Side-chain swaps in a nanobody against a DUF4258 protein

The target is a DUF4258 domain-containing protein from a Micrarchaeota archaeon, and the binder is a 122-residue nanobody.

Target sequence: MRLSKGELELVFSLHAVFRAEERGIDGRTLKAVVATGSFEKFGKNGLKIVKQTRDGRIVLVCRFLKPGLVKILTVEKAD

Starting nanobody: QVQLQESGGGLVQAGGSLRLSCAASGNIYRIYAMGWYRQAPGKEREFVASINIYGDIDYADSVKGRFTISRDNAKNTVYLQMNSLKPEDTAVYYCAVLAKTSPSEPFDSLYWGQGTQVTVSS

In silico complex, binder last:
């Protein structure tokens, strides 16, 4: 699964989709998190995308593969 | 409908090798990713390995250097070569596929095989 935000492309790992499904997070919600979430860089190549939703706080844990391309490694939710 | 058929499981001595295969069939528009999970008795299903259409590969740390994932795009088939097997690798191995069944489907869906038993004896 692949999403865009501006010039940035984001690709989901198989495991990130698995984690989203375990937590009841559908594709529309994932698209919304990418579109409106807060982007927080960490470490050398790390990126977190964070959005508070009515169903909980959603965090996409990511890393840059190269400039303009981000891989979403896992999806977490806290109520 | 997407159907997944795993094969290649069985009983093997520690230090041995097995090769798992998973063939995807049915109403498939595009496969984005294929991979393997495993579940031992009394444990949660855990990630093993995956490969996507861009050739991007992921492994669980516990299998790196021992397991190799590969795919044959023409056959919609993923393989897991398992070398240097240990008793702790004993589990039911599940094929997982992330795919669309039509071009109008907005998001890929996750499909599961029925599993194949791998048993590693000491």
């Amino acid at each position: 699964m692949r999403l865009s935000k501006g010039e940035l492309e984001l690709v989901f790992s198989l495991h990130a989709v698995f984690r989203a499904e375990e937590r009841g997070i559908d594709g529309r919600t994932l698209k919304a998190v990418v579109a409106t979430g807060s982007f927080e860089k960490f470490g050398k190549n790390g990126l977190k995308i964070v959005k508070q939703t009515r169903d909980g706080r959603i965090v996409l844990v990511c890393r840059f593969l190269k400039p303009g391309l981000v891989k979403i490694l896992t999806v977490e939710k806290a109520d | 409908q997407v159907q997944l058929q795993e094969s290649g499981g069985g009983l093997v001595q520690a230090g041995g090798s097995l090769r798992l295969s998973c063939a995807a069939s049915g109403n498939i528009y595009r496969i984005y990713a294929m991979g393997w999970y495993r579940q031992a008795p009394g444990k949660e299903r855990e990630f093993v390995a995956s490969i996507n259409i861009y050739g991007d590969i992921d492994y669980a740390d516990s299998v790196k250097g021992r397991f190799t994932i590969s795919r044959d795009n023409a056959k919609n088939t993923v393989y897991l070569q398992m070398n240097s097997l240990k008793p702790e690798d004993t589990a039911v191995y599940y094929c997982a596929v992330l795919a669309k069944t039509s071009p109008s489907e907005p998001f890929d869906s996750l499909y599961w095989g029925q599993g194949t038993q791998v048993t590693v004896s000491s």

The site centres on a target helix bearing Leu14, His15, Val17, Phe18 and Glu21, flanked by the N-terminus, a second helix and strand residues such as Lys71. Numbering is sequential along each chain, with no antibody scheme. The structures are predicted, and every verdict on binding is computed from them rather than measured. Each candidate is made from the best design so far, the template.

1. L110N replaces a CDR3 leucine that rests against the target's Phe18 and Glu21. The prediction places it far below the template. No reliable pose emerges, plausibly because a small polar amide makes a poor cover for an aromatic ring.

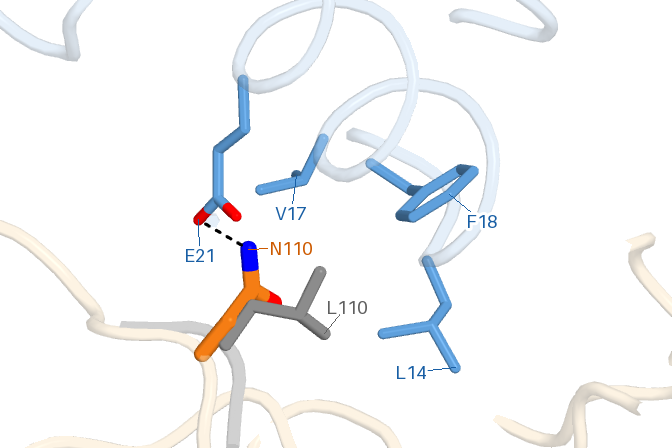
L110N beside target Leu14, Val17, Phe18 and Glu21, with the old side chain gray, the new one orange and the target's residues blue. Each close-up shows one of several predicted models, with close polar atoms joined by dashes; only those that persist from model to model count as bonds in the text.

2. L110K puts lysine in the same spot by target Phe18 and Glu21. What it does, basically, is reduce predicted binding. Lysine keeps both contacts and forms a salt bridge to Glu21, but that probably fails to repay the cost of bringing a charge onto a greasy patch.

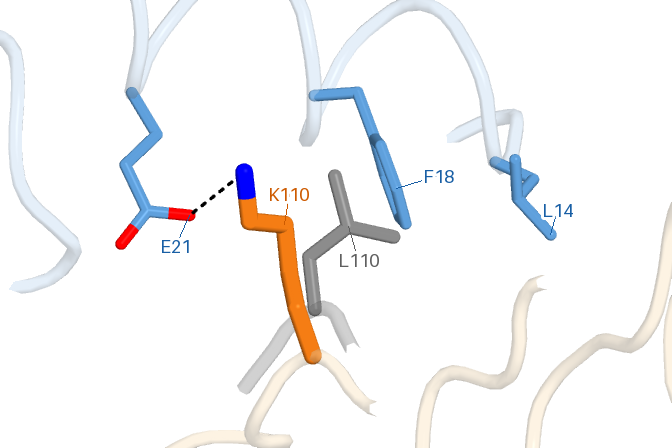
L110K with target Leu14, Phe18 and Glu21.

3. G35Y adds a ring where a CDR1 glycine only grazes target Leu14. Carrying it, the nanobody is expected to bind far worse than the template. The complex has no dependable pose, and the likely trouble is too little room beside the helix.

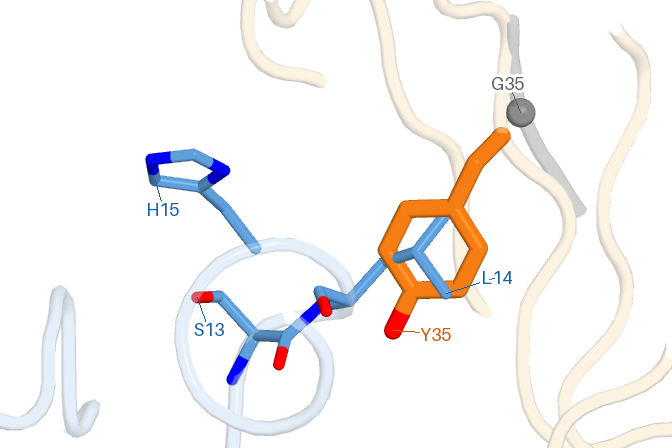
G35Y laid onto the template's pose, near target Ser13, Leu14 and His15.

4. G35V changes that glycine near target Leu14, while D56W removes a CDR2 salt bridge to target Lys71. In the model, this candidate seems to bind much less strongly than the template. It cannot be placed with confidence; crowding, the lost charge pair or both could be responsible.

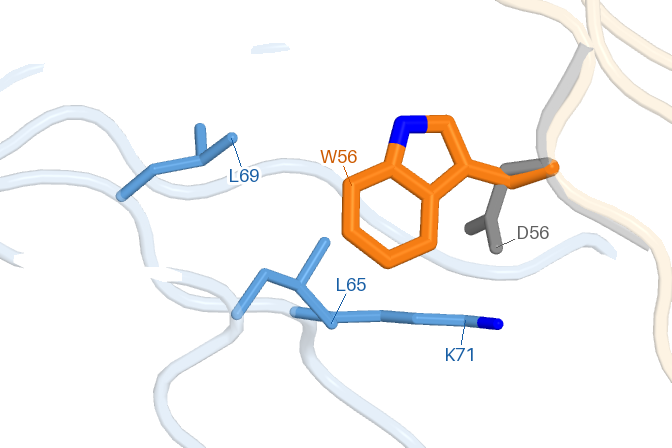
D56W laid onto the template's pose, near target Leu65, Leu69 and Lys71.

5. F107L shrinks a CDR3 side chain that lies across target Met1, Gly27, Arg28 and Lys31. It is predicted to be a setback. Leucine retains only Met1 and Gly27, which suggests that the broad ring is needed to span this surface.

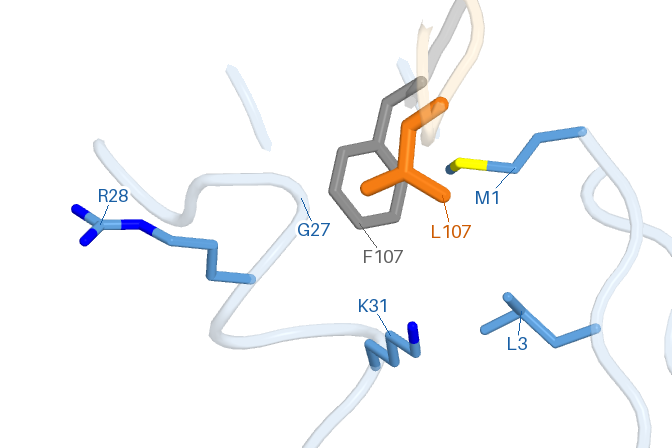
F107L with target Met1, Gly27, Arg28 and Lys31.

6. L98T and L110F replace two CDR3 leucines, the first touching target Leu14 and Val17, the second Phe18 and Glu21. The calculation puts the pair far below the template. Phe110 reaches all four, but Thr98 lets go of Leu14, and the binder's Asp56 loses its salt bridge. Poorer hydrophobic cover from threonine may contribute, though the swaps are not separated.

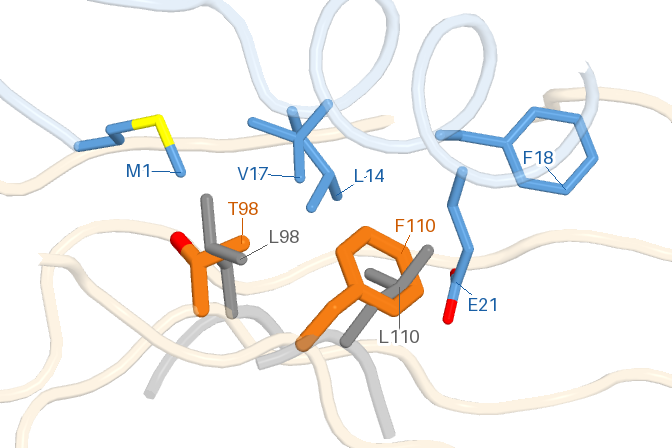
L98T and L110F with target Leu14, Val17, Phe18 and Glu21.

7. Y54F removes the CDR2 hydroxyl group from a tyrosine hydrogen-bonded to target Arg2, and F107H alters the ring over target Met1, Gly27, Arg28 and Lys31. Their effect is to cut predicted binding sharply. No convincing pose remains, perhaps because two separate footholds weaken at once.

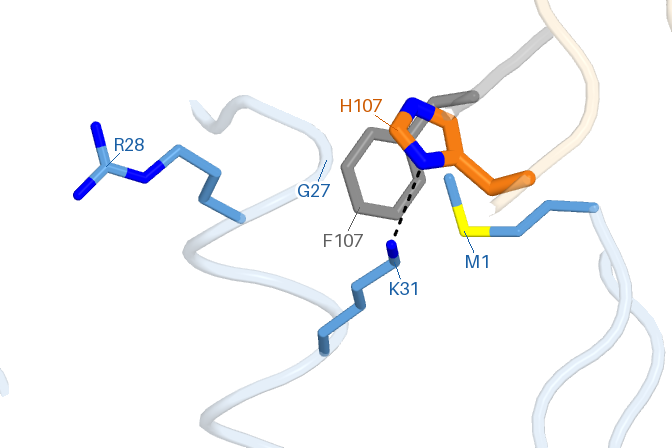
F107H with target Met1, Gly27, Arg28 and Lys31.

8. L110Y exchanges the leucine on target Phe18 and Glu21 for tyrosine. With it, the nanobody is modelled to bind worse than the template. Tyrosine adds packing on target Leu14 and Val17 and a hydrogen bond to the Leu14 backbone, yet the binder's Asp56 loses its salt bridge. The ring may gain local contacts by nudging the whole nanobody aside.

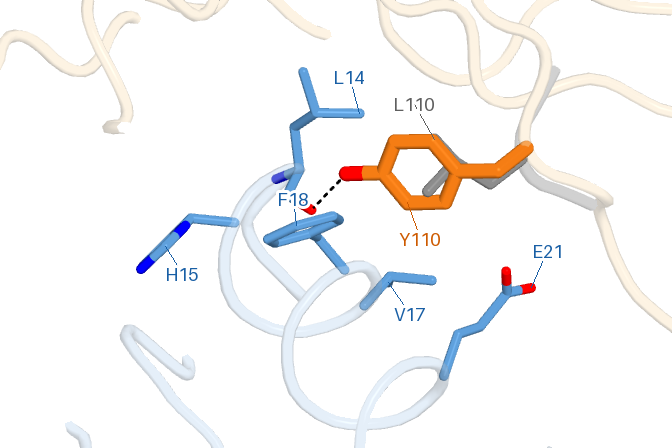
L110Y with target Leu14, Val17, Phe18 and Glu21.

9. Y32I replaces a CDR1 tyrosine that touches target Met1 and hydrogen-bonds to the Phe12 backbone, and L110K again replaces the leucine on Phe18 and Glu21. Predicted binding appears far weaker than the template's. There is no trustworthy pose. Since L110K alone costs less, losing the tyrosine's contacts probably adds to the damage.

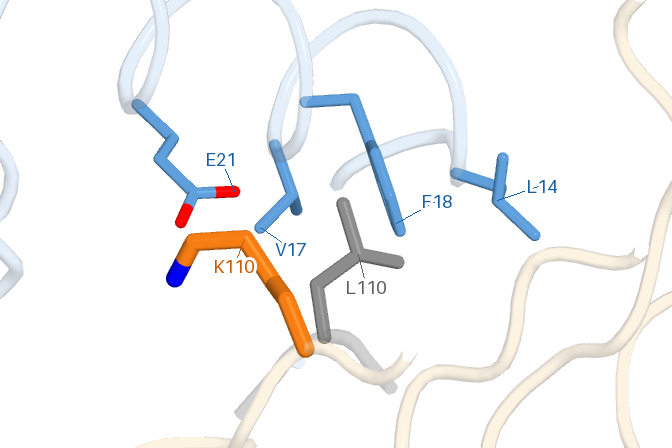
L110K with target Leu14, Val17, Phe18 and Glu21.

10. Y54F and D58T change CDR2 residues that hydrogen-bond to target Arg2 and pair with target Lys71, respectively. The computed result is a likely step backward. Phe54 now just leans on Arg2, and Thr58 offers Lys71 a neutral hydrogen bond, so weaker polar attraction could explain it.

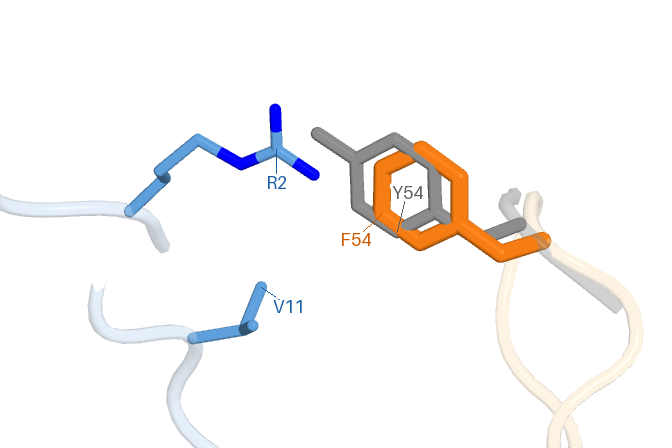
Y54F with target Arg2 and Val11.

11. Y32Q replaces the tyrosine on target Met1 and Phe12, and L110I the leucine on target Phe18 and Glu21. The prediction ranks this candidate above the template, and both swaps carry forward. Gln32 hardly reaches Met1, while Ile110 spreads over Leu14, Val17, Phe18 and Glu21. Wider cover without extra bulk is an appealing explanation, but neither swap is tested alone.

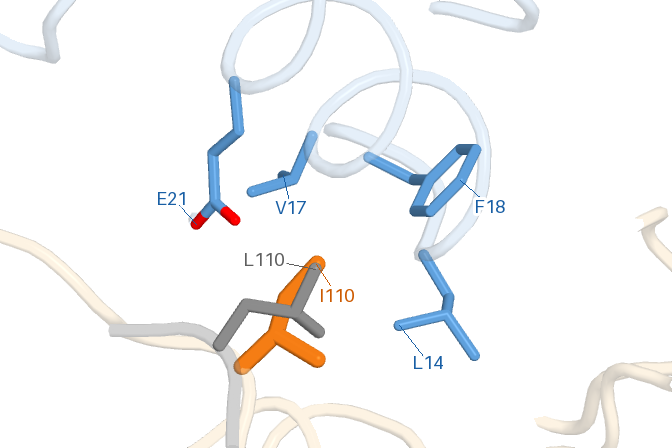
L110I with target Leu14, Val17, Phe18 and Glu21.

12. In CDR3, K100R changes a lysine with no lasting target contact, and D108P an aspartate that touches target Met1 and hydrogen-bonds to its backbone. What they do is boost predicted binding, so both join the template. Arg100, Pro108 and Gln32 now gather on Met1, with Gln32 bonding to its backbone. The binder's Pro106 backbone bonds to target Lys31, although Phe107 leaves Met1 and Arg28. Proline may stiffen the loop and arginine may help enclose Met1; their shares are unknown.

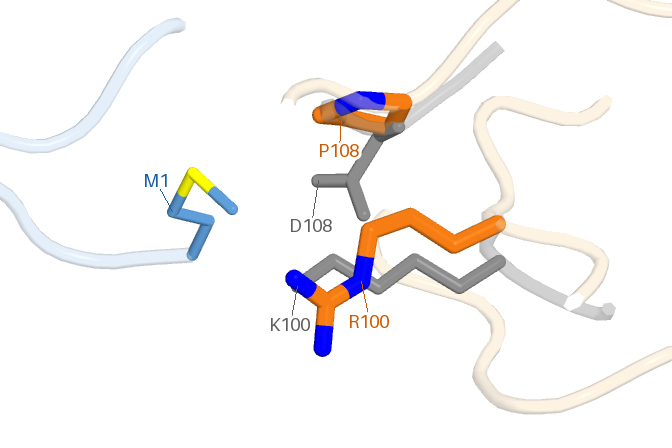
D108P and K100R with target Met1.

13. Y54W enlarges the residue against target Arg2 and Val11, and A96F a CDR3 alanine against target Leu14. Carrying both, the binder is predicted to fare far worse than the template. No clear pose is found, and either bulky ring might obstruct the fit.

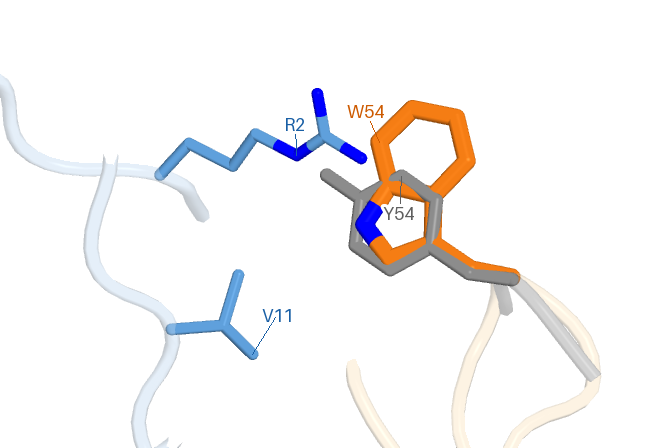
Y54W laid onto the template's pose, near target Arg2 and Val11.

14. S50E lengthens a CDR2 serine that sits against target Leu14. This variant seems, by prediction, to bind more strongly, and it becomes the template. Glu50 touches target Ser13 and Leu14 and hydrogen-bonds to the backbone of Leu14 and His15. A helix's first turn has unpaired amide groups that welcome a carboxylate, so this looks like helix capping. The binder's Asp58 also gains a salt bridge to target Arg63, and Gln32 a bond to the target's Phe12 backbone.

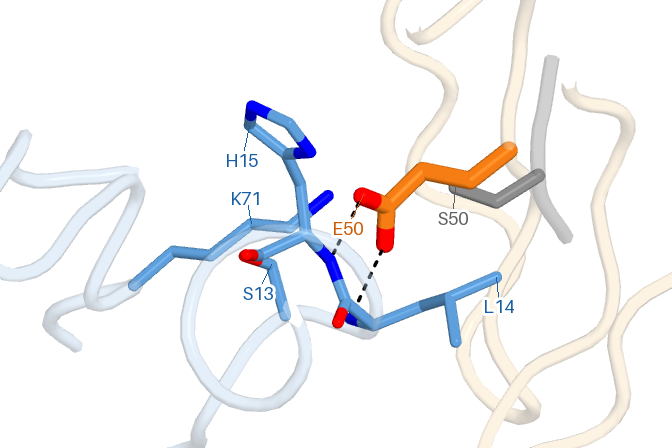
S50E with target Ser13, Leu14, His15 and Lys71.

15. E50W puts tryptophan in place of the glutamate bonded to target Leu14 and His15. It is likely a large setback in computed binding. The pose becomes uncertain, presumably because the indole is bulky and cannot accept those hydrogen bonds.

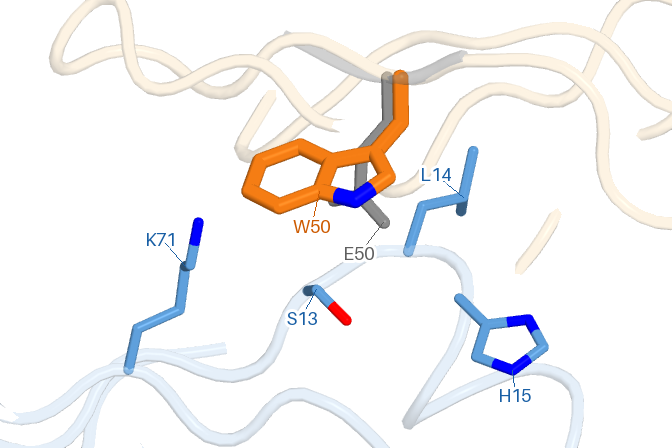
E50W with target Ser13, Leu14, His15 and Lys71.

16. E50S returns that backbone-bonded glutamate to serine, and P108E replaces the proline on target Met1. Modelling places the pair below the template. Ser50 keeps only its Leu14 contact, and Glu108 bonds to the Met1 backbone while the binder's Gln32 loses its hold on Met1 and Phe12. That fits the capping idea, though losing proline may matter too.

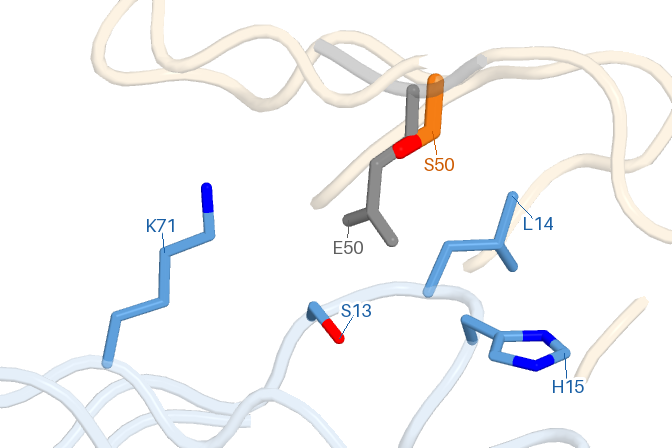
E50S with target Ser13, Leu14, His15 and Lys71.

17. Q32W replaces the glutamine bonded to the backbone of target Met1 and Phe12, and A33F a CDR1 alanine that just brushes target Leu14. The net effect is lower predicted binding. Trp32 still touches Met1, and Phe33 meets target Val11, Ser13, Leu14 and Lys71. The added packing apparently cannot make up for lost hydrogen bonds, including that from the binder's Tyr54 to Arg2.

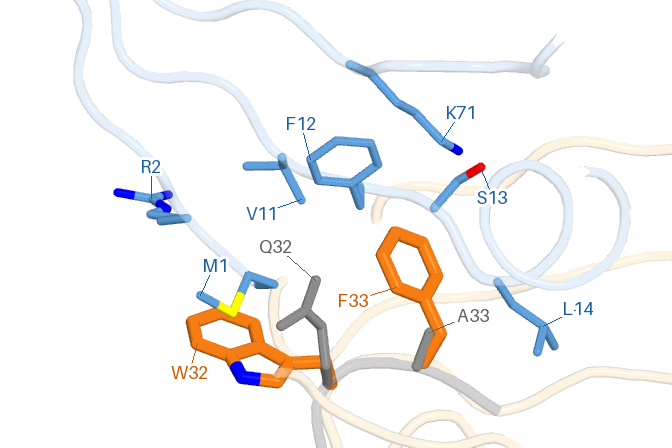
Q32W and A33F with target Met1, Val11, Phe12, Ser13, Leu14 and Lys71.

18. G35S adds a small side chain near target Leu14, while D58S removes the aspartate paired with target Arg63 and Lys71. With these, the nanobody is expected to bind far worse than the template. Ser35 presses on Leu14, Ser58 keeps just a hydrogen bond to Lys71, and the binder's Tyr54 moves from target Arg2 to Glu9 and Leu69. Both crowding and lost charge pairing are plausible causes.

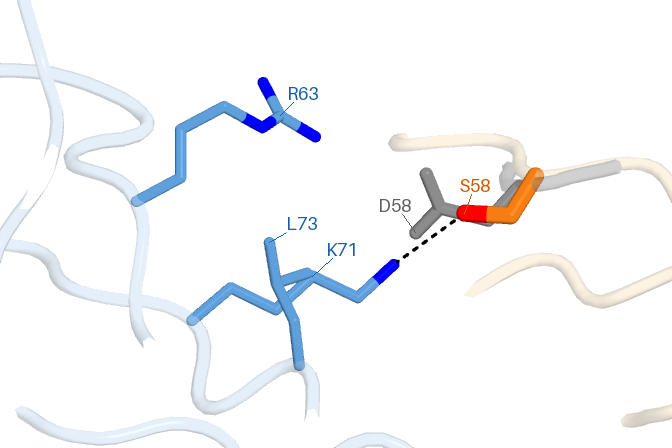
D58S with target Arg63, Lys71 and Leu73.

19. I57Y changes a CDR2 isoleucine in marginal contact with target Arg63. In the prediction, it seems to bind about as strongly as the template, which stays unchanged. Tyrosine only skims Arg63 and Lys71, so the position is probably peripheral.

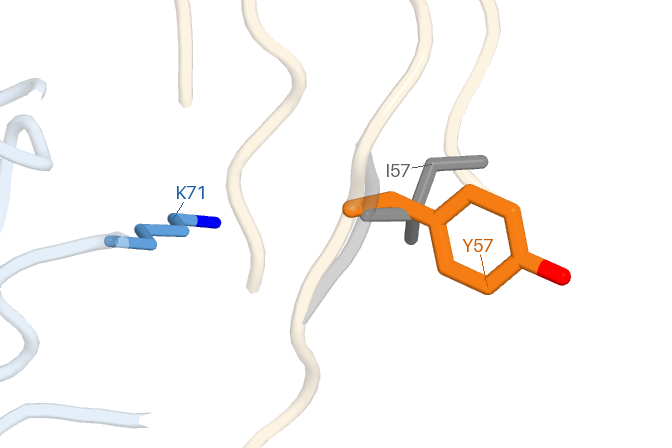
I57Y with target Lys71.

The best design is candidate 14, which carries Y32Q, S50E, K100R, D108P and L110I. It has a confidently modelled interface and is predicted to bind far better than the starting nanobody.

Final sequence: QVQLQESGGGLVQAGGSLRLSCAASGNIYRIQAMGWYRQAPGKEREFVAEINIYGDIDYADSVKGRFTISRDNAKNTVYLQMNSLKPEDTAVYYCAVLARTSPSEPFPSIYWGQGTQVTVSS

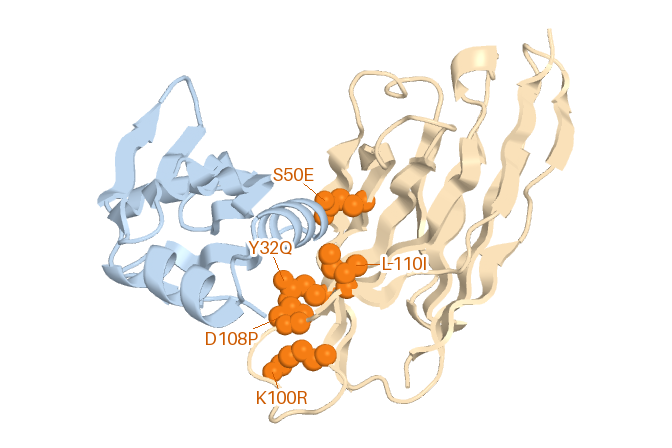
The final complex, with the target pale blue, the binder pale orange and the side chains that differ from the start as orange spheres.

Against this target, the predictions favor close hydrophobic cover of its Leu14, Val17 and Phe18, supplied by the binder's Ala96, Leu98 and Ile110 with framework Tyr37 and Trp112. Position 110 does best with a medium aliphatic side chain, and position 107 with a phenyl ring against the target's second helix. The binder's Gln32, Arg100 and Pro108 together hold target Met1.

The favored polar partners are Glu50 at the start of the target helix, the only gain traced to a single swap, along with Asp58 facing target Arg63 and Lys71, and Tyr54 facing target Arg2. Evidence for the latter two comes only from paired swaps. The predictions argue against polar, charged or aromatic residues at binder position 110, tryptophan at 50, and probably any side chain at 35. Extra contacts from a large ring are a poor guide here, especially when they come at the expense of a backbone hydrogen bond or a salt bridge.